# Side-chain preferences of a nanobody site on a MerR-family regulator

An arginine flanked by greasy side chains marks a helical site, part hydrophobic and part charged, on a MerR-family transcriptional regulator from Actinomycetota. Here a nanobody directed at this protein is varied by substitution. All structures and binding effects come from computation, not experiment.

Target: MSTDPLHPLDDPDHPVLTMSQAAELLGVQAAFLRSLDSGGVLSPHRSPGGHRRYSRAQLRIAARVRVLLDDGHPLSSAQVIVQLQDDLADAVADADAARQELRDHDSRSA

Starting nanobody: QVQLVETGGGLVQPGGSLRLSCTASGFLVEFYDMTWYRQAPGKQRELVAVIDAERDRTNYTDSVRGRFTISRDNTKNMVYLQMNSLKPEDTAVYYCNVRYSDSWGQGTQVTVSS

Modelled complex:
């Protein structure tokens, strides 16, 4: 029994899910996940028996790509869009933090 | 089978509150950006709120910002829309969906009327 404070299922980067489990959780076919591996979108870990293992973080990437492909984007464009979405989110978060710092500074100056 | 079912609509007076629920089956909502849309009679369906899968960031159309709150309960596989300070112009059928999906459920009717 593990006494690790971080249970493997709580770690979004821990690769515990089989291809069939991942497909079920996402509501996709297993063949879809294989195509993402073949296309270089995901690099799932291999178990000692050679079977693909997926992390929860990889499932989130797969879900985002699936939606973009269903909307008609080719795979290469979907990957770029996912990265741009993340970059935009990071930029917005940075801007919000900077504005909060400015407000905090102004309050102390009063 | 992938399915989204909206509930919680009803008749409410201006200034009132409602909480809409969206029950998902066939997939886990935690992996997808989830949305609420609404459609008033004779109008196009419009985006109301989004909750981002990866960081639970939310965004809202301007007319509801500060009054509506989208949230998610991953253990129940549900998405919610808390609607406060309701106005007659919020009257519409409300739909839950995966962001950018063109597959729609029946929605739930919200009517704000004195």
């Amino acid at each position: 029994m593990s006494t690790d404070p971080l249970h493997p299922l709580d770690d979004p980067d821990h690769p515990v899910l089989t291809m069939s489990q991942a497909a079920e959780l996402l509501g996709v076919q297993a063949a879809f996940l294989r195509s993402l591996d073949s296309g270089g979108v995901l690099s799932p870990h291999r178990s000692p028996g050679g079977h693909r293992r997926y992390s929860r973080a990889q499932l989130r990437i797969a879900a985002r790509v699936r939606v973009l492909l269903d909307d008609g984007h080719p795979l290469s464009s979907a990957q770029v869009i996912v990265q741009l979405q993340d970059d935009l989110a990071d930029a917005v978060a940075d801007a919000d933090a900077a504005r909060q710092e400015l407000r905090d500074h102004d309050s102390r100056s009063a | 089978q992938v399915q989204l079912v909206e509930t919680g609509g009803g008749l409410v007076q201006p200034g009132g509150s409602l909480r809409l629920s969206c029950t998902a089956s066939g997939f886990l909502v935690e992996f997808y950006d989830m949305t609420w849309y609404r459609q008033a009679p004779g109008k196009q369906r419009e985006l109301v709120a989004v909750i981002d899968a990866e960081r639970d960031r939310t965004n809202y159309t301007d007319s509801v910002r500060g009054r509506f709150t989208i949230s998610r309960d991953n253990t129940k596989n549900m998405v919610y829309l808390q609607m406060n300070s309701l106005k007659p112009e919020d009257t519409a059928v409300y739909y839950c969906n995966v962001r950018y999906s063109d597959s729609w459920g029946q929605g739930t009717q919200v009517t704000v009327s004195s």

Numbering is sequential along each chain, not by an antibody scheme. Each round alters the current lead, initially the starting nanobody, and substituted residues always belong to the binder.

## Round 1

L28->Y and Y32->W alter CDR1. L28 contacts target L25, while Y32 lies against target L26, A63, R66 and V67, hydrogen-bonding to R66 and the L26 backbone. The result is a predicted loss. Y28 preserves the leucine's contacts, but W32 drops the R66 bond, possibly for want of a hydroxyl.

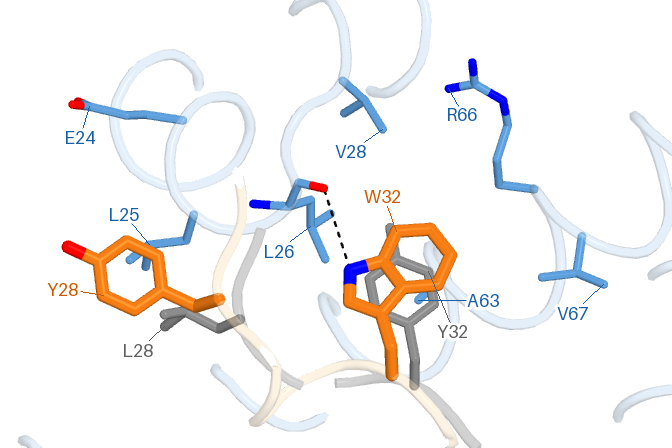
Y32->W and L28->Y near target L25, L26 and R66, with old side chains gray, new ones orange and target residues blue. The close-ups each come from a single predicted structure, whose polar contacts are dashed; some don't hold up in repeat predictions, and the text doesn't count them.

## Round 2

Y32->F removes that hydroxyl, and R57->F replaces a CDR2 residue grazing target A89 and D90. A loss is predicted. F32 retains only packing against target L26 and A63, and F57 has no stable partner. The missing hydrogen bonds may be responsible.

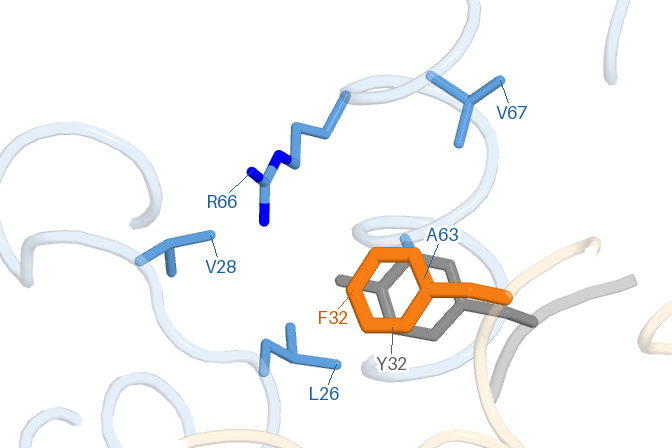
Y32->F beside target L26, A63, R66 and V67.

## Round 3

G26->F enlarges a CDR1 residue that brushes target E24 and G27, while Y32->R puts a charge where the ring meets target R66 and V67. The predicted loss is large, with no reliable binding pose. Repulsion from R66 could contribute, as could a stiffer loop.

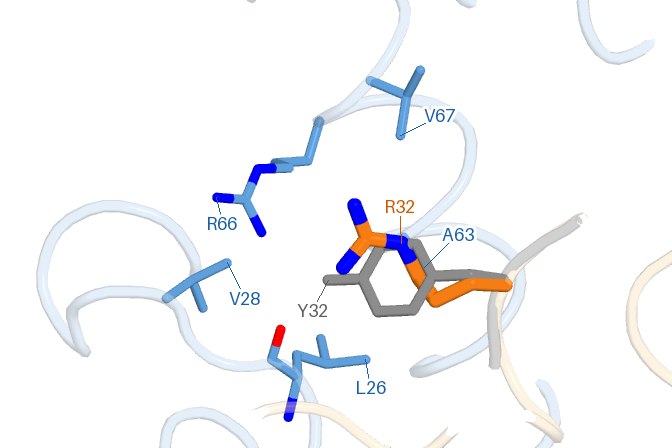
Y32->R overlaid on the lead's pose, near target L26, R66 and V67.

## Round 4

F31->N replaces a CDR1 ring nestled among target L25, L26, R56, L59 and R60. R57->D reverses a charge near target D90. The pair brings a large predicted loss and cannot be placed with confidence. A small amide probably suits the leucine-rich pocket poorly.

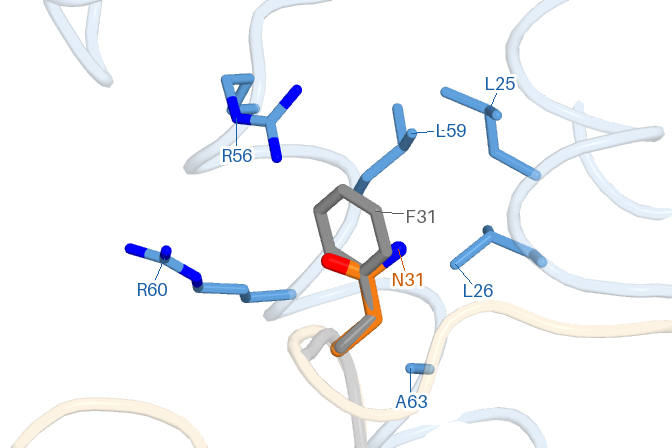
F31->N overlaid on the lead's pose, among target L25, L26, L59 and R60.

## Round 5

R55->L in CDR2 and R99->G in CDR3 remove arginines that only skim the target, the former at A89 and D90, the latter at V67. A large predicted loss follows, leaving the pose uncertain. Such marginal contacts do not explain it.

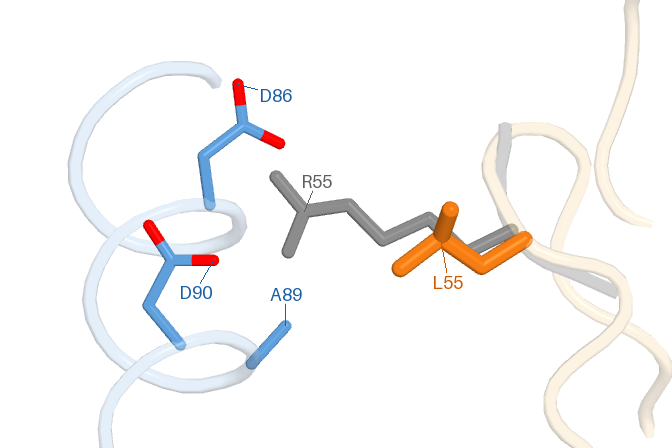
R55->L overlaid on the lead's pose, near target D86, A89 and D90.

## Round 6

L28->I changes the residue whose backbone bonds to target L25, and Y32->L gives up the ring and its hydrogen bonds to target L26 and R66. This yields a predicted gain and becomes the current lead. The pose shifts: I28 meets target L26, and L32 rests on target A63, R64 and V67. In CDR3, V98 reaches target V67, while S101 and D102 hydrogen-bond to target D71. A compact aliphatic residue at 32 may permit this reseating, although neither substitution is tested alone.

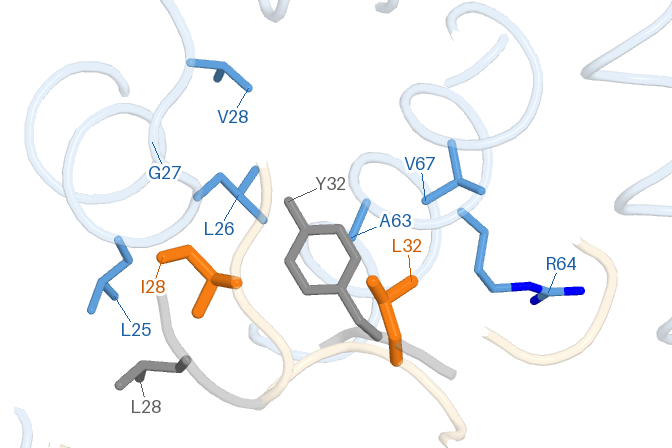
Y32->L and L28->I near target L25, L26, A63, R64 and V67.

## Round 7

Y100->W enlarges a CDR3 ring now lying on target Q85. D102->E lengthens an acid that bonds through its backbone to target D71, despite their like charges. Predicted binding is essentially unchanged, so the lead stands. W100 additionally reaches target L88 and E102 keeps the backbone bond, with no evident net benefit.

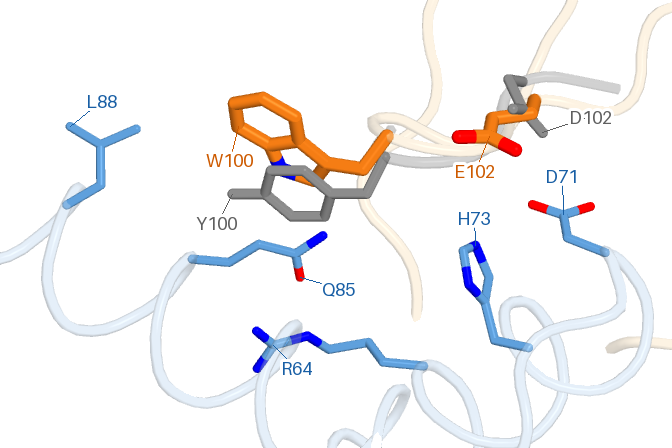
Y100->W and D102->E near target D71, Q85 and L88.

## Round 8

L32->S shrinks the side chain covering target A63, R64 and V67, and Y100->F takes the hydroxyl from the ring on target Q85. Together they cause a large predicted loss, and no dependable pose emerges. Serine is probably too small and polar for that patch.

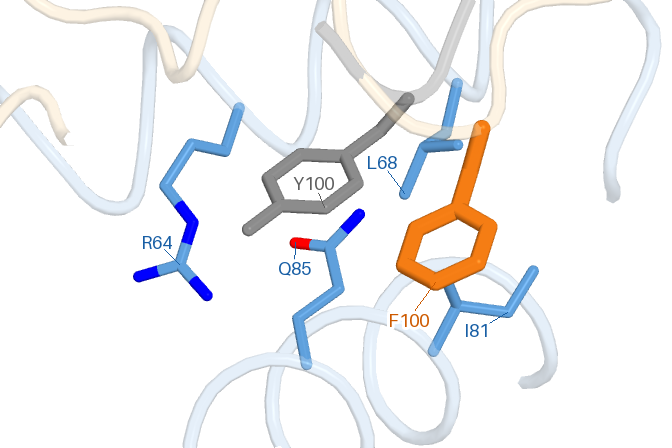
Y100->F near target R64, L68 and Q85.

## Round 9

S101->R and D102->N replace the CDR3 residues hydrogen-bonded to target D71. The outcome is a predicted gain, and both carry forward. R101 forms a salt bridge with D71, while N102 has no lasting contact. Binder V2 gains a backbone bond to target D70, though binder E54 loses a salt bridge to target R60. Adding positive charge and removing negative charge plausibly suits this acidic edge.

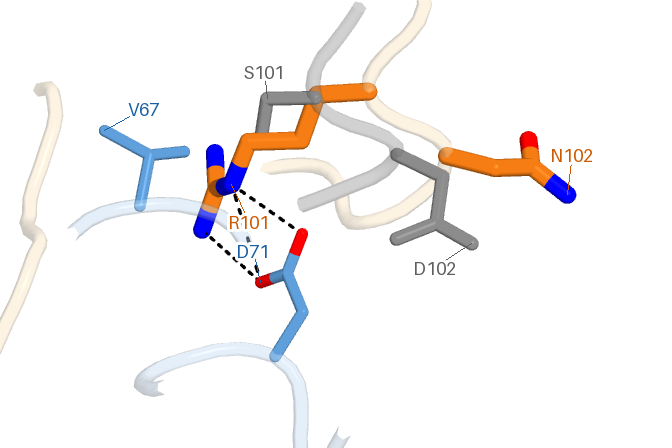
S101->R and D102->N beside target V67 and D71.

## Round 10

F27->H replaces a CDR1 ring resting on target V67, and A53->V enlarges a CDR2 residue just reaching target R60. The prediction is about level, and neither is kept. H27 only brushes target L25 and L26, and binder V2 stops packing against target D70. Closer contact between V53 and R60 may offset this.

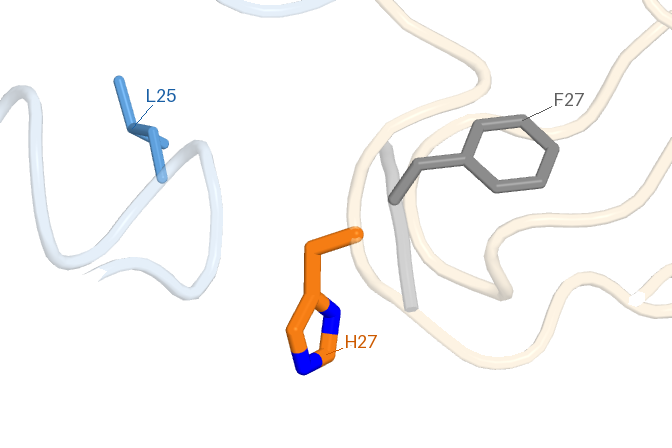
F27->H near target L25, with the old binder overlaid on the new pose.

## Round 11

F27->H again replaces the ring on target V67, now with R55->G at a position lacking any stable target contact. A predicted gain makes this the current lead. H27 stays peripheral and G55 has no steady partner, but I28 moves from target L26 to A63 and R66. Binder E54 regains its salt bridge to target R60, while V2 leaves target D70. Comparison with round 10 suggests that glycine helps, perhaps by freeing CDR2 or removing a positive charge beside E54.

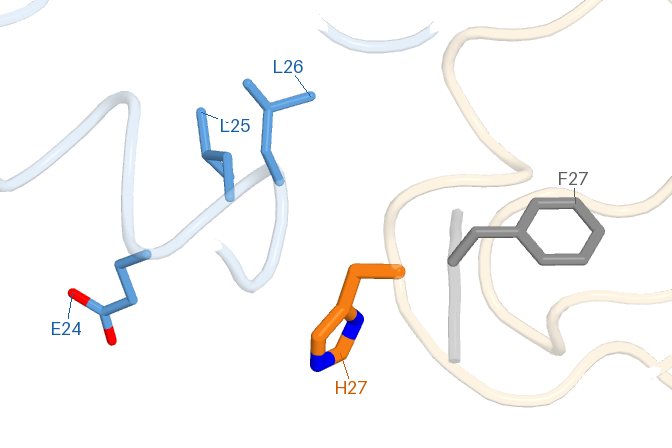
F27->H near target E24, L25 and L26, with the old binder overlaid on the new pose.

## Round 12

F31->G strips the side chain from the pocket of target L25, L26, L59 and R60, and A53->S adds a hydroxyl near R60. The predicted loss is large, without a trustworthy pose. The emptied hydrophobic pocket is the likelier cause.

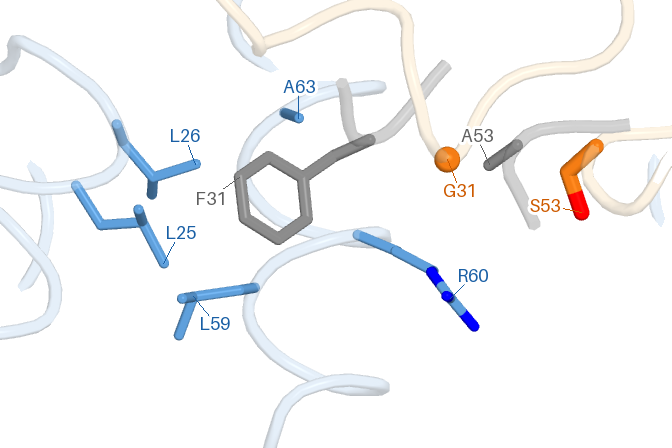
F31->G and A53->S near target L25, L26, L59 and R60.

## Round 13

E54->Y and R101->Y replace the residues salt-bridged to target R60 and D71, respectively. This gives a predicted loss. Both tyrosines still lie against those partners, and binder N102 gains a backbone bond to D71, but neutral rings apparently cannot make up for the charge pairs.

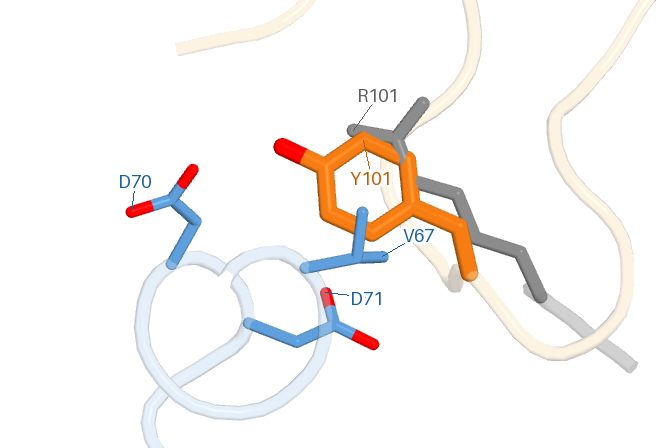
R101->Y beside target V67, D70 and D71.

## Round 14

F31->Y adds a hydroxyl among the target's leucines, and L32->K puts a charge on target A63, R64 and V67. A large loss is predicted, with the pose unresolved. Burying the hydroxyl or bringing lysine close to R64 could each be costly.

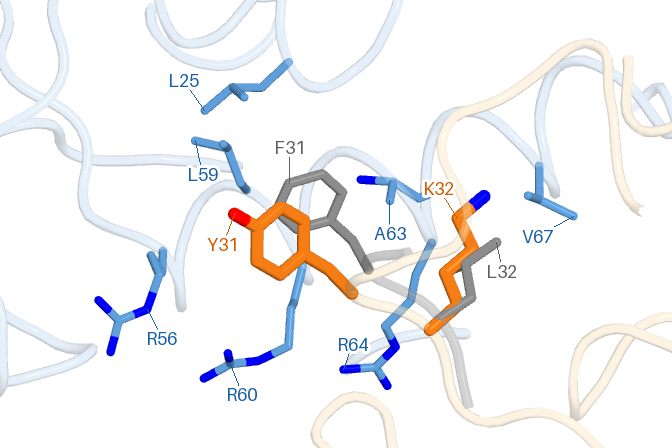
F31->Y and L32->K overlaid on the lead's pose, near target L25, L59, A63 and R64.

## Round 15

L32->Q makes the contact with target A63 and V67 polar, while R101->Y removes the charge paired with target D71. No credible pose accompanies the large predicted loss. Because Y101 still allows a pose in round 13, glutamine is the stronger suspect.

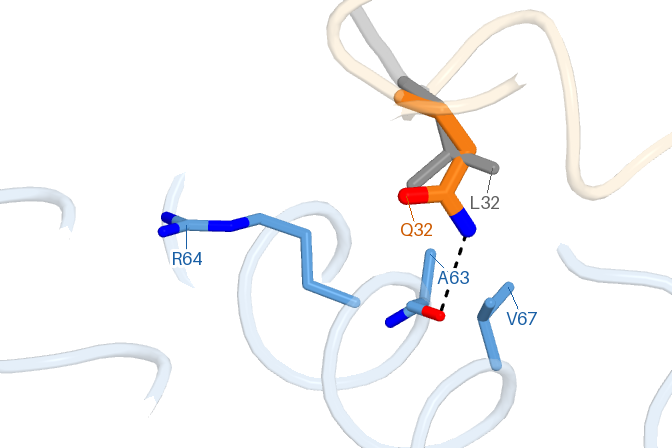
L32->Q beside target A63, R64 and V67.

## Round 16

F31->M puts a flexible chain in the leucine pocket, and Y100->T shortens the residue on target Q85. The pair incurs a large predicted loss. M31 keeps target L26, L59 and R60 but misses L25, T100 only grazes Q85, and binder R101 loses its salt bridge. Smaller side chains seem to support the interface less well.

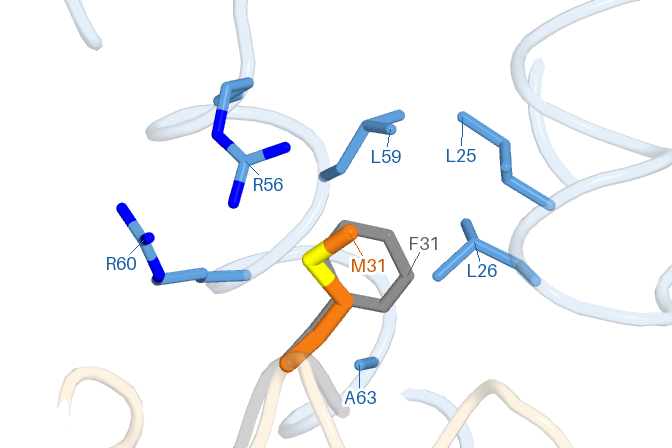
F31->M among target L25, L26, L59 and R60.

## Round 17

L32->F returns a ring to target A63, R64 and V67, and R101->P replaces the salt-bridge partner of target D71. The result is a large predicted loss. F32 keeps the leucine's contacts, but P101 has no stable partner and binder I28 leaves A63. The lost charge pair and a constrained CDR3 may outweigh new hydrogen bonds from binder Y100 and N102.

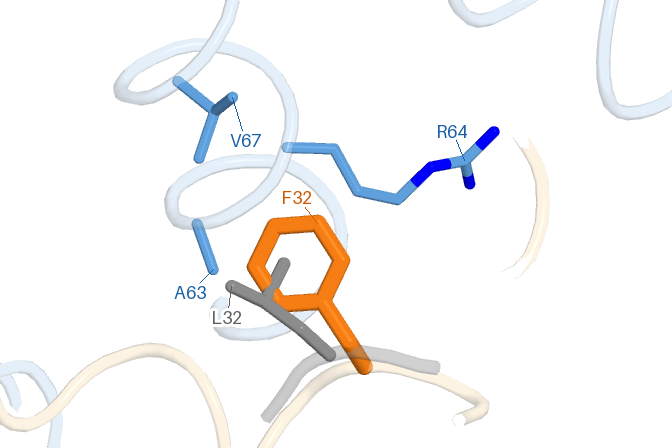
L32->F beside target A63, R64 and V67.

## What the target favors

The best design is the round 11 lead, carrying F27->H, L28->I, Y32->L, R55->G, S101->R and D102->N. It shows a large predicted gain over the start, with a moderately confident interface.

Final nanobody: QVQLVETGGGLVQPGGSLRLSCTASGHIVEFLDMTWYRQAPGKQRELVAVIDAEGDRTNYTDSVRGRFTISRDNTKNMVYLQMNSLKPEDTAVYYCNVRYRNSWGQGTQVTVSS

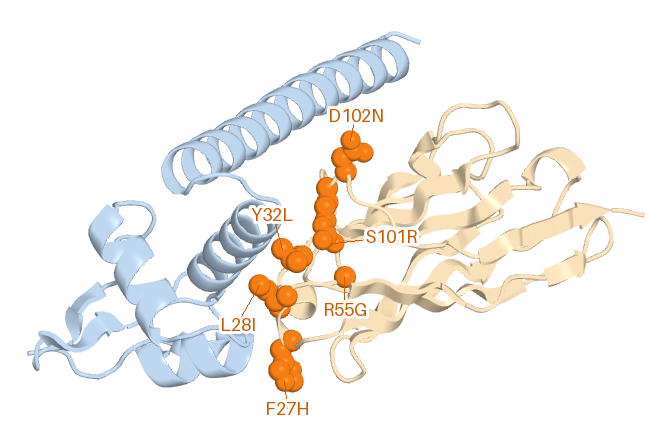
The final complex, with the target pale blue, the binder pale orange and side chains that differ from the start as orange spheres.

The predictions favor a hydrophobic center with complementary charges on either side, although paired substitutions leave individual contributions uncertain. In CDR1, they favor phenylalanine at 31 against target L25, L26, L59 and R60, leucine at 32 on target A63, R64 and V67, and isoleucine at 28 on target A63 and R66. Around these, they favor an acid at binder 54 for target R60, arginine at 101 for target D71, and a large aromatic at 100 on target Q85. Binder Q1 adds a contact with target D70.

The changes to avoid, by the same predictions, are replacing F31, putting polar, charged or bulkier residues in place of L32, and giving up the salt bridges.